# Antibody Fv design against a Methanosarcinales transcriptional regulator

The target is a transcriptional regulator from Methanosarcinales, possibly a single domain of it: MLSDLKIDKEVDLKGNICPYNFVLAKQALHELSKGDVLKLVVDDPLAVTEVPRGMEADGHKIMSVKQINKTDWEIVIQKKE

The starting Fv, numbered sequentially along each chain: VH: QVQLVQSGAEVKKPGSSVKVSCKASGGNFSTDGIIWVRQAPGQGLEWMGRIIFLFDFINYAQKFQGRVTITADKSTTTAYMELSSLRSEDTAVYYCAREPRIDKAGSVADWGQGTLVTVSS VL: DIQMTQSPSTLSASVGDRVTITCRASQSSSKYRAWYQQKPGKAPKLLIYKASNLLSGVPSRFSGSGSGTEFTLTISSLQPDDFATYYCQQYDSYIITFGQGTKLEIK

The two are predicted to dock like this:
Amino acid sequence: MLSDLKIDKEVDLKGNICPYNFVLAKQALHELSKGDVLKLVVDDPLAVTEVPRGMEADGHKIMSVKQINKTDWEIVIQKKE
Amino acid sequence: QVQLVQSGAEVKKPGSSVKVSCKASGGNFSTDGIIWVRQAPGQGLEWMGRIIFLFDFINYAQKFQGRVTITADKSTTTAYMELSSLRSEDTAVYYCAREPRIDKAGSVADWGQGTLVTVSS
Amino acid sequence: DIQMTQSPSTLSASVGDRVTITCRASQSSSKYRAWYQQKPGKAPKLLIYKASNLLSGVPSRFSGSGSGTEFTLTISSLQPDDFATYYCQQYDSYIITFGQGTKLEIK
Repeated sequence: MLSDLKIDKEVDLKGNICPYNFVLAKQALHELSKGDVLKLVVDDPLAVTEVPRGMEADGHKIMSVKQINKTDWEIVIQKKE
Repeated sequence: QVQLVQSGAEVKKPGSSVKVSCKASGGNFSTDGIIWVRQAPGQGLEWMGRIIFLFDFINYAQKFQGRVTITADKSTTTAYMELSSLRSEDTAVYYCAREPRIDKAGSVADWGQGTLVTVSS
Repeated sequence: DIQMTQSPSTLSASVGDRVTITCRASQSSSKYRAWYQQKPGKAPKLLIYKASNLLSGVPSRFSGSGSGTEFTLTISSLQPDDFATYYCQQYDSYIITFGQGTKLEIK
């Protein structure tokens, strides 16, 4: 069921620090349609808490946050309706 | 080469406002930030806030919240810092600097020349 | 906010000396620490970024180390050009914090 989730855009944000991770994620969502799903890869531990917090404050849904290796996290966000 | 050129020195009276400009050139500033740092005579460095041209994303240092306004003109790659309700302790050199999002992230290599603001009655 | 304390506040030394300046944060922080040199009338000059990376063009006698709450700047053999004020800096949770400075003076 979760493996059936369609990702409409993937963005690699490794190397960026916050707040730049959040600002660039906003730009990526701005380019998408309502309800579309964005997948991010980040390597700044601060982004793991700050990006979901900022996206939820903007009304978007956080679908998942998971660590994918020793240094990297994946964040999946659905753009608000 | 990145260059940050600030407006000239100013003398102000207590209770007034000052607006310092910082024109950036020689780089791609669309996704980097401009920070403002001040230094009172004989004192250390004090971060005031940041603006990122993308979405005009702004953060202020808590100490200056309510008195500082940072803005930008993307068409001229110029940032502005306005400090209101000036007091004598606001006498300082005000610097702008480029904050990179990646290379050397978290640190500041490119500084403006500084703008002396003197607040006296 | 995280507070940064440098020690010593003033350091007297001679050319050729090895000097160490310490910066202590009030909370453990990430790798985003920097060291700056400042001479009177000039903007700060970045020396070290990400705690231990030497900026291109900075002499190799400068080095940085440390983690957690303590970070150091070391000058292995002091030169005349090194007499200046030194600042540590931390970047955490969007906030930039500087130490109060260490004035390095000729003995």

All structures and binding effects here are computed, and none of these antibodies has been made or tested.

## CDR-H3 and CDR-H2 on the target's loop and helix

The first variant combines VH Ile102Arg and VH Gly106His, and the calculation disfavors it. In CDR-H3, Ile102 rests against target Gly15 and Asn16, whereas arginine hydrogen-bonds to the backbone of target Lys14. His106 finds no lasting partner. VH Ala105 and VL Tyr91 both stop packing against target Ile17, which may cost more than the new bond returns. The starting design remains the template.

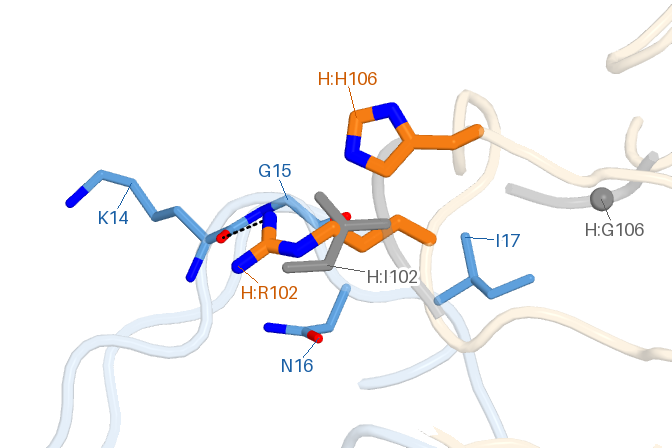
VH Ile102Arg and Gly106His near target Lys14, Gly15, Asn16 and Ile17, with old side chains in gray, new ones in orange and the target in blue. In every panel, a dashed line is a polar contact in that particular model; the text counts only contacts that most of the models share.

For VH Ile52Val with VH Leu54Arg, the predicted effect is strongly negative. In the template these CDR-H2 residues cover a helix of the target, Ile52 meeting Tyr20 and Val23, and Leu54 meeting Val23 and Gln27. The variant cannot be placed reliably on the target. Shortening one side chain and charging the other plausibly spoils the hydrophobic cover over Val23.

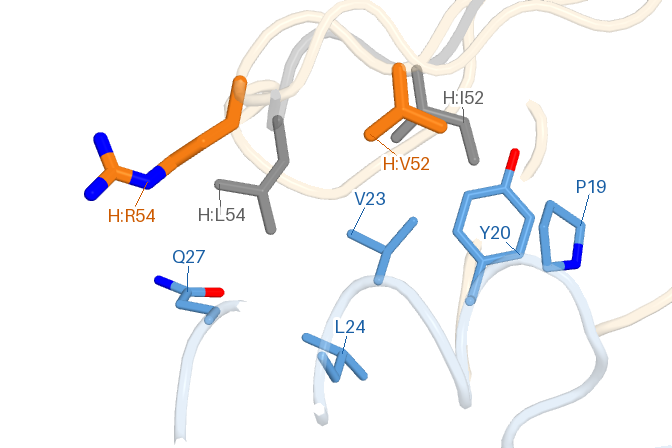
VH Ile52Val and Leu54Arg beside target Tyr20, Val23 and Gln27.

VH Phe57Ile and VL Tyr91Val together are heavily disfavored. Phe57 spans target Pro19, Phe22 and Val23, while Tyr91 lies against target Ile17 and hydrogen-bonds to the Cys18 backbone. The replacements have less reach, and valine has no hydroxyl, but without a dependable model of the complex neither loss can be singled out.

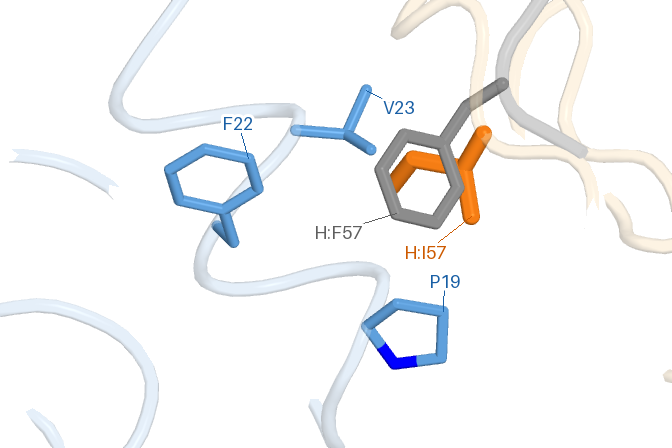
VH Phe57Ile, overlaid on the template's pose, with target Pro19, Phe22 and Val23.

The calculation favors VH Arg101Ser with VL Ile96Val, and this variant becomes the template. Arg101 hydrogen-bonds to target Asn16 and lies along Tyr20 and Leu24. In this model serine keeps only the Tyr20 contact, and VL position 96 has no persistent contact before or after. The contacts do not explain the gain, though a small residue may let CDR-H3 settle more easily.

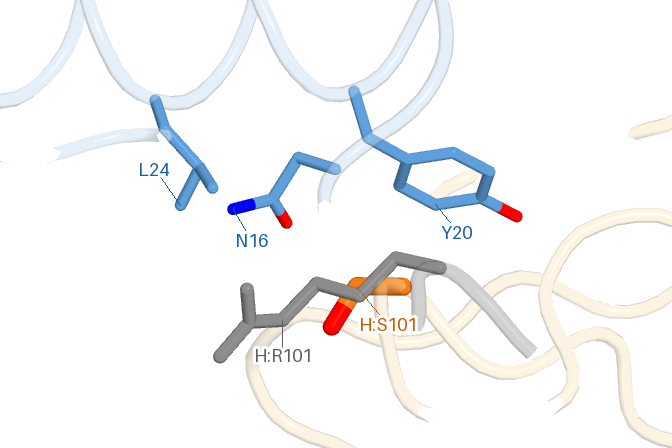
VH Arg101Ser with target Asn16, Tyr20 and Leu24.

Pairing VH Ile52Phe with VL Ser93Met has a large negative predicted effect. Phenylalanine still meets target Tyr20 and Val23, and methionine makes fuller contact with target Leu46 than serine does. The antibody shifts, however. Some new packing appears, but VH Gly33 loses its backbone hydrogen bond to Tyr20, VH Arg50 leaves Pro19 and VH Leu54 leaves Val23. The ring may be too bulky for the space isoleucine fills.

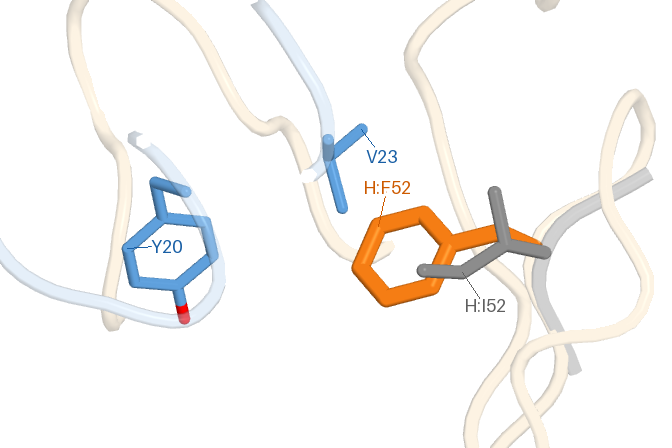
VH Ile52Phe against target Tyr20 and Val23, with the template overlaid on the variant's pose.

VH Thr31Ser with VH Ile102Lys has a positive predicted effect, and both mutations join the template. In CDR-H1, Thr31 sits against target Leu24, while serine only grazes Leu24 and Tyr20. Lys102 extends the contact from target Gly15 to Asn16 as well. A flexible chain with a polar tip may suit this loop, although charge alone is an unlikely explanation, since the earlier arginine variant is disfavored.

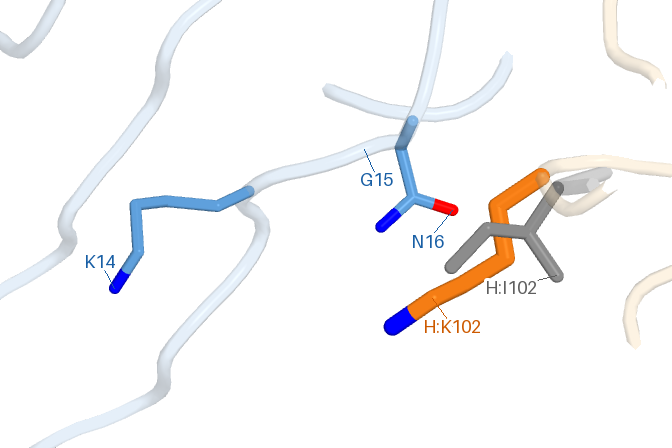
VH Ile102Lys beside target Lys14, Gly15 and Asn16.

Next come VH Ile52Ala and VH Lys102Leu, which the calculation disfavors by a wide margin. Alanine retains target Tyr20 but cannot reach Val23, and leucine leaves Gly15 and only brushes Asn16. The backbone hydrogen bond from VH Glu99 to Tyr20 also disappears. Thinner packing on both helix and loop probably contributes.

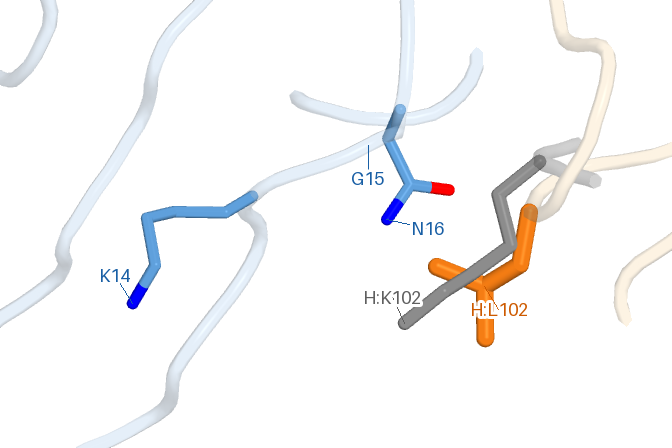
VH Lys102Leu beside target Lys14, Gly15 and Asn16.

## Around target Ile17, Pro19 and Tyr20

The predicted effect of VH Ser101Thr with VL Tyr91Glu is sharply negative. In the current template, Ser101 hydrogen-bonds to target Asn16, forms a backbone-to-backbone bond with Ile17 and touches Tyr20. Threonine keeps only Tyr20. Glu91 stays against Ile17 but lacks tyrosine's bond to the Cys18 backbone. VH Lys102 gains a backbone bond to Asn16, but VH Glu99 loses its own to Tyr20. Despite threonine's resemblance to serine, the hydrogen-bond network does not survive this pair.

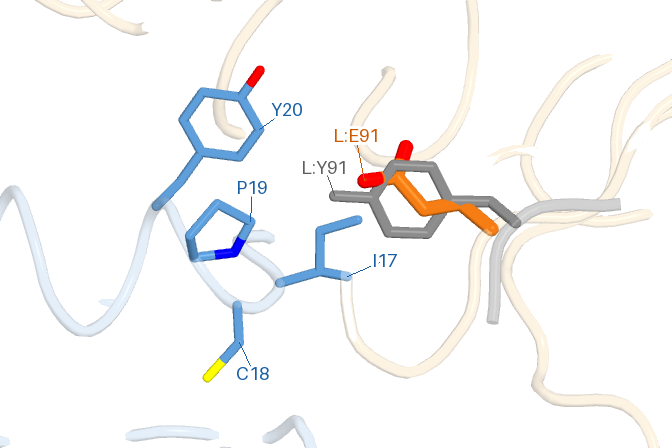
VL Tyr91Glu with target Ile17, Cys18, Pro19 and Tyr20.

VH Arg50Val with VL Tyr94Phe is strongly disfavored. Both original residues lie against target Pro19, and Tyr94 also meets Cys18. No trustworthy pose emerges. Valine gives up arginine's length and charge, while phenylalanine removes only a hydroxyl, so position 50 is the likelier cause, though the pair cannot establish that.

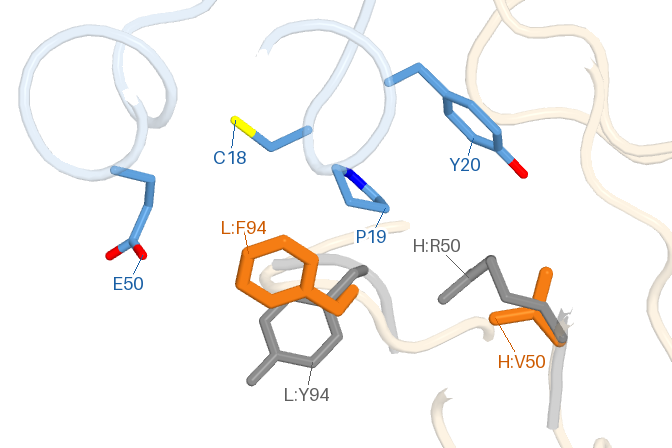
VH Arg50Val and VL Tyr94Phe around target Cys18, Pro19, Tyr20 and Glu50.

With VH Gly33Val and VH Ser101Asn, the predicted effect is markedly negative. The Gly33 backbone hydrogen-bonds to target Tyr20, and Ser101 touches the same tyrosine. The variant's placement is too uncertain to read contacts from, but both mutations add bulk near Tyr20 and could crowd it.

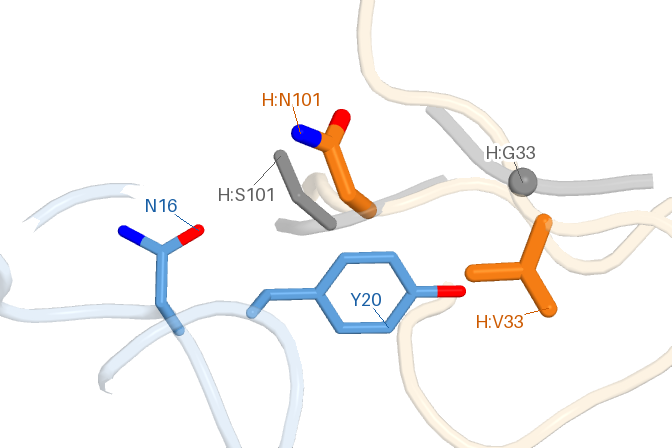
VH Gly33Val and Ser101Asn near target Asn16 and Tyr20.

The calculation strongly disfavors VH Ser101His with VL Tyr91Leu. Histidine keeps target Tyr20 and leucine keeps Ile17, but the hydrogen bonds these positions make to Asn16, Ile17 and Cys18 are gone. A new contact between VH Ile52 and Pro19 does not compensate. As with threonine and glutamate here, packing alone appears insufficient.

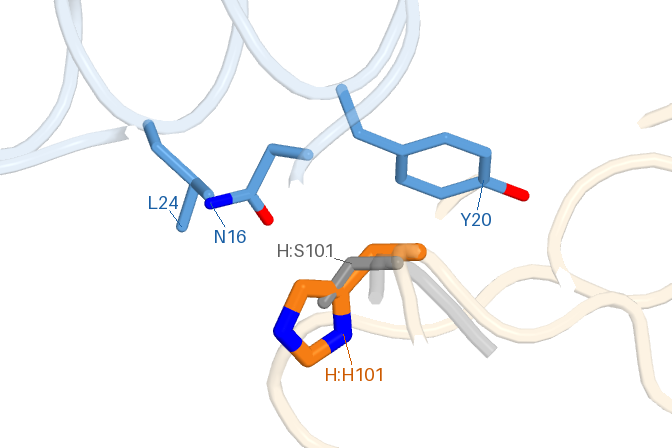
VH Ser101His with target Asn16, Tyr20 and Leu24.

## The light-chain loops and CDR-H2

For VL Tyr32Thr with VL Tyr94Asn, the predicted effect is about neutral, and the template is kept. Position 32, in CDR-L1, loses its contact with target Ile17. Position 94, in CDR-L3, gives up Cys18 but holds Pro19. Both rings therefore seem dispensable, at least in this combination.

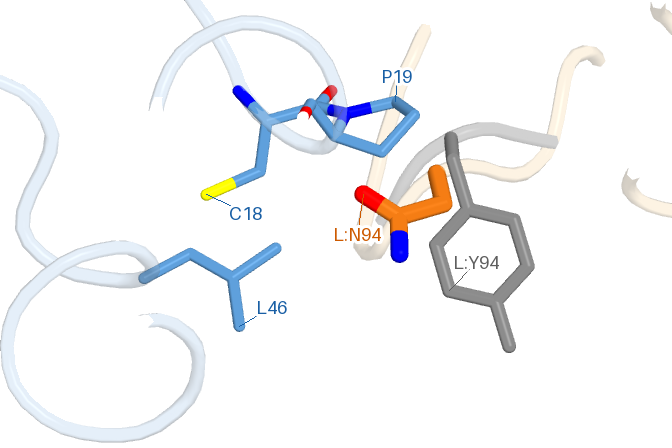
VL Tyr94Asn near target Cys18, Pro19 and Leu46.

VH Phe57Gly with VL Tyr32Asp is heavily disfavored. Glycine abandons target Pro19, Phe22 and Val23, and aspartate scarcely reaches Ile17. VH Ile52 and Phe55 take up Pro19 and Val23, but VH Leu54 loses Val23 and VH Glu99 loses its backbone bond to Tyr20. Since threonine is tolerated at VL position 32, the missing Phe57 ring is the stronger suspect, though aspartate's charge could also matter.

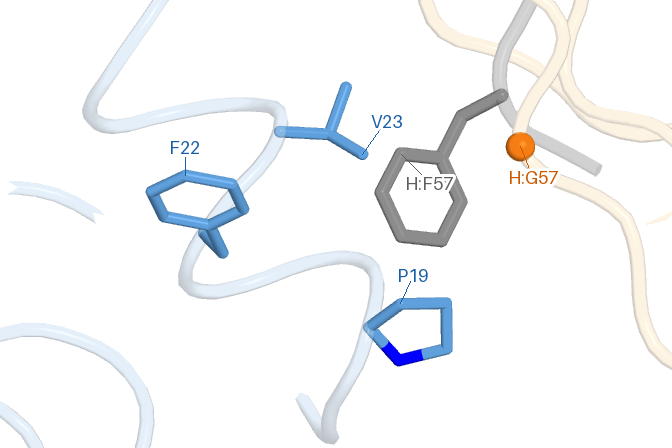
VH Phe57Gly with target Pro19, Phe22 and Val23.

A large negative effect is predicted for VH Leu54Tyr with VH Asn59Trp. Tyrosine keeps target Gln27 but cedes Val23 to VH Phe55. Tryptophan presses on Pro19, which asparagine only skims, while VH Phe57 loses that proline. The larger rings seem to displace existing contacts more than add to them.

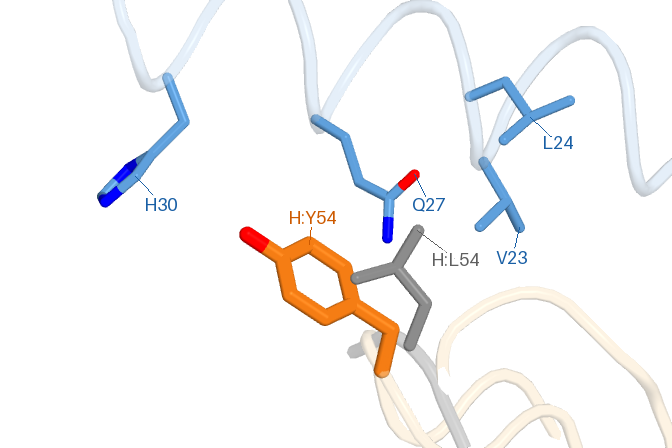
VH Leu54Tyr beside target Val23, Leu24, Gln27 and His30.

VH Arg50Asp with VL Tyr94Met is also strongly disfavored. Both positions border target Pro19 in the template, and the variant yields no credible pose. Because asparagine is tolerated at VL position 94, suspicion again falls on Arg50, here shortened and reversed in charge.

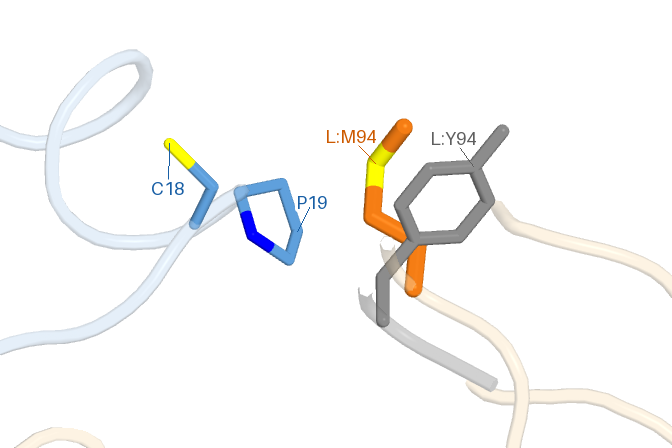
VL Tyr94Met with target Cys18 and Pro19.

## The resulting interface

The best design carries VH Thr31Ser, Arg101Ser and Ile102Lys, plus VL Ile96Val. The calculation favors it far above the start, with moderate confidence in the modelled interface.

Its sequence: VH: QVQLVQSGAEVKKPGSSVKVSCKASGGNFSSDGIIWVRQAPGQGLEWMGRIIFLFDFINYAQKFQGRVTITADKSTTTAYMELSSLRSEDTAVYYCAREPSKDKAGSVADWGQGTLVTVSS VL: DIQMTQSPSTLSASVGDRVTITCRASQSSSKYRAWYQQKPGKAPKLLIYKASNLLSGVPSRFSGSGSGTEFTLTISSLQPDDFATYYCQQYDSYIVTFGQGTKLEIK

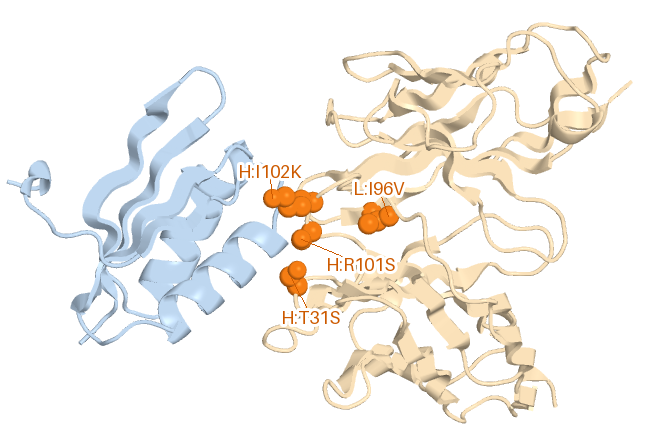
The final complex, with the target in pale blue, the Fv in pale orange and the side chains that differ from the start as orange spheres.

Every variant changes two positions, so preferences for single residues are inferences. On the target's helix, the predictions favor a closely fitted hydrophobic surface: aliphatic VH Ile52 and Leu54 over Val23, aromatic VH Phe57 across Pro19 and Phe22, and VH Phe55 against Lys26 and Gln27. The long, basic VH Arg50 belongs beside Pro19. Around target Tyr20, they favor leaving VH Gly33 and Glu99 in place with their hydrogen bonds.

Along the target's Gly15 to Cys18 loop, the favored residues are a small hydrogen-bonding serine at VH 101, a flexible lysine at VH 102 and a tyrosine at VL 91 that both packs and bonds to the backbone. VL positions 32 and 94 look more permissive. The predictions argue against shrinking or enlarging the CDR-H2 hydrophobic residues, replacing VH Arg50, crowding target Tyr20, or giving up the loop's hydrogen bonds for packing alone.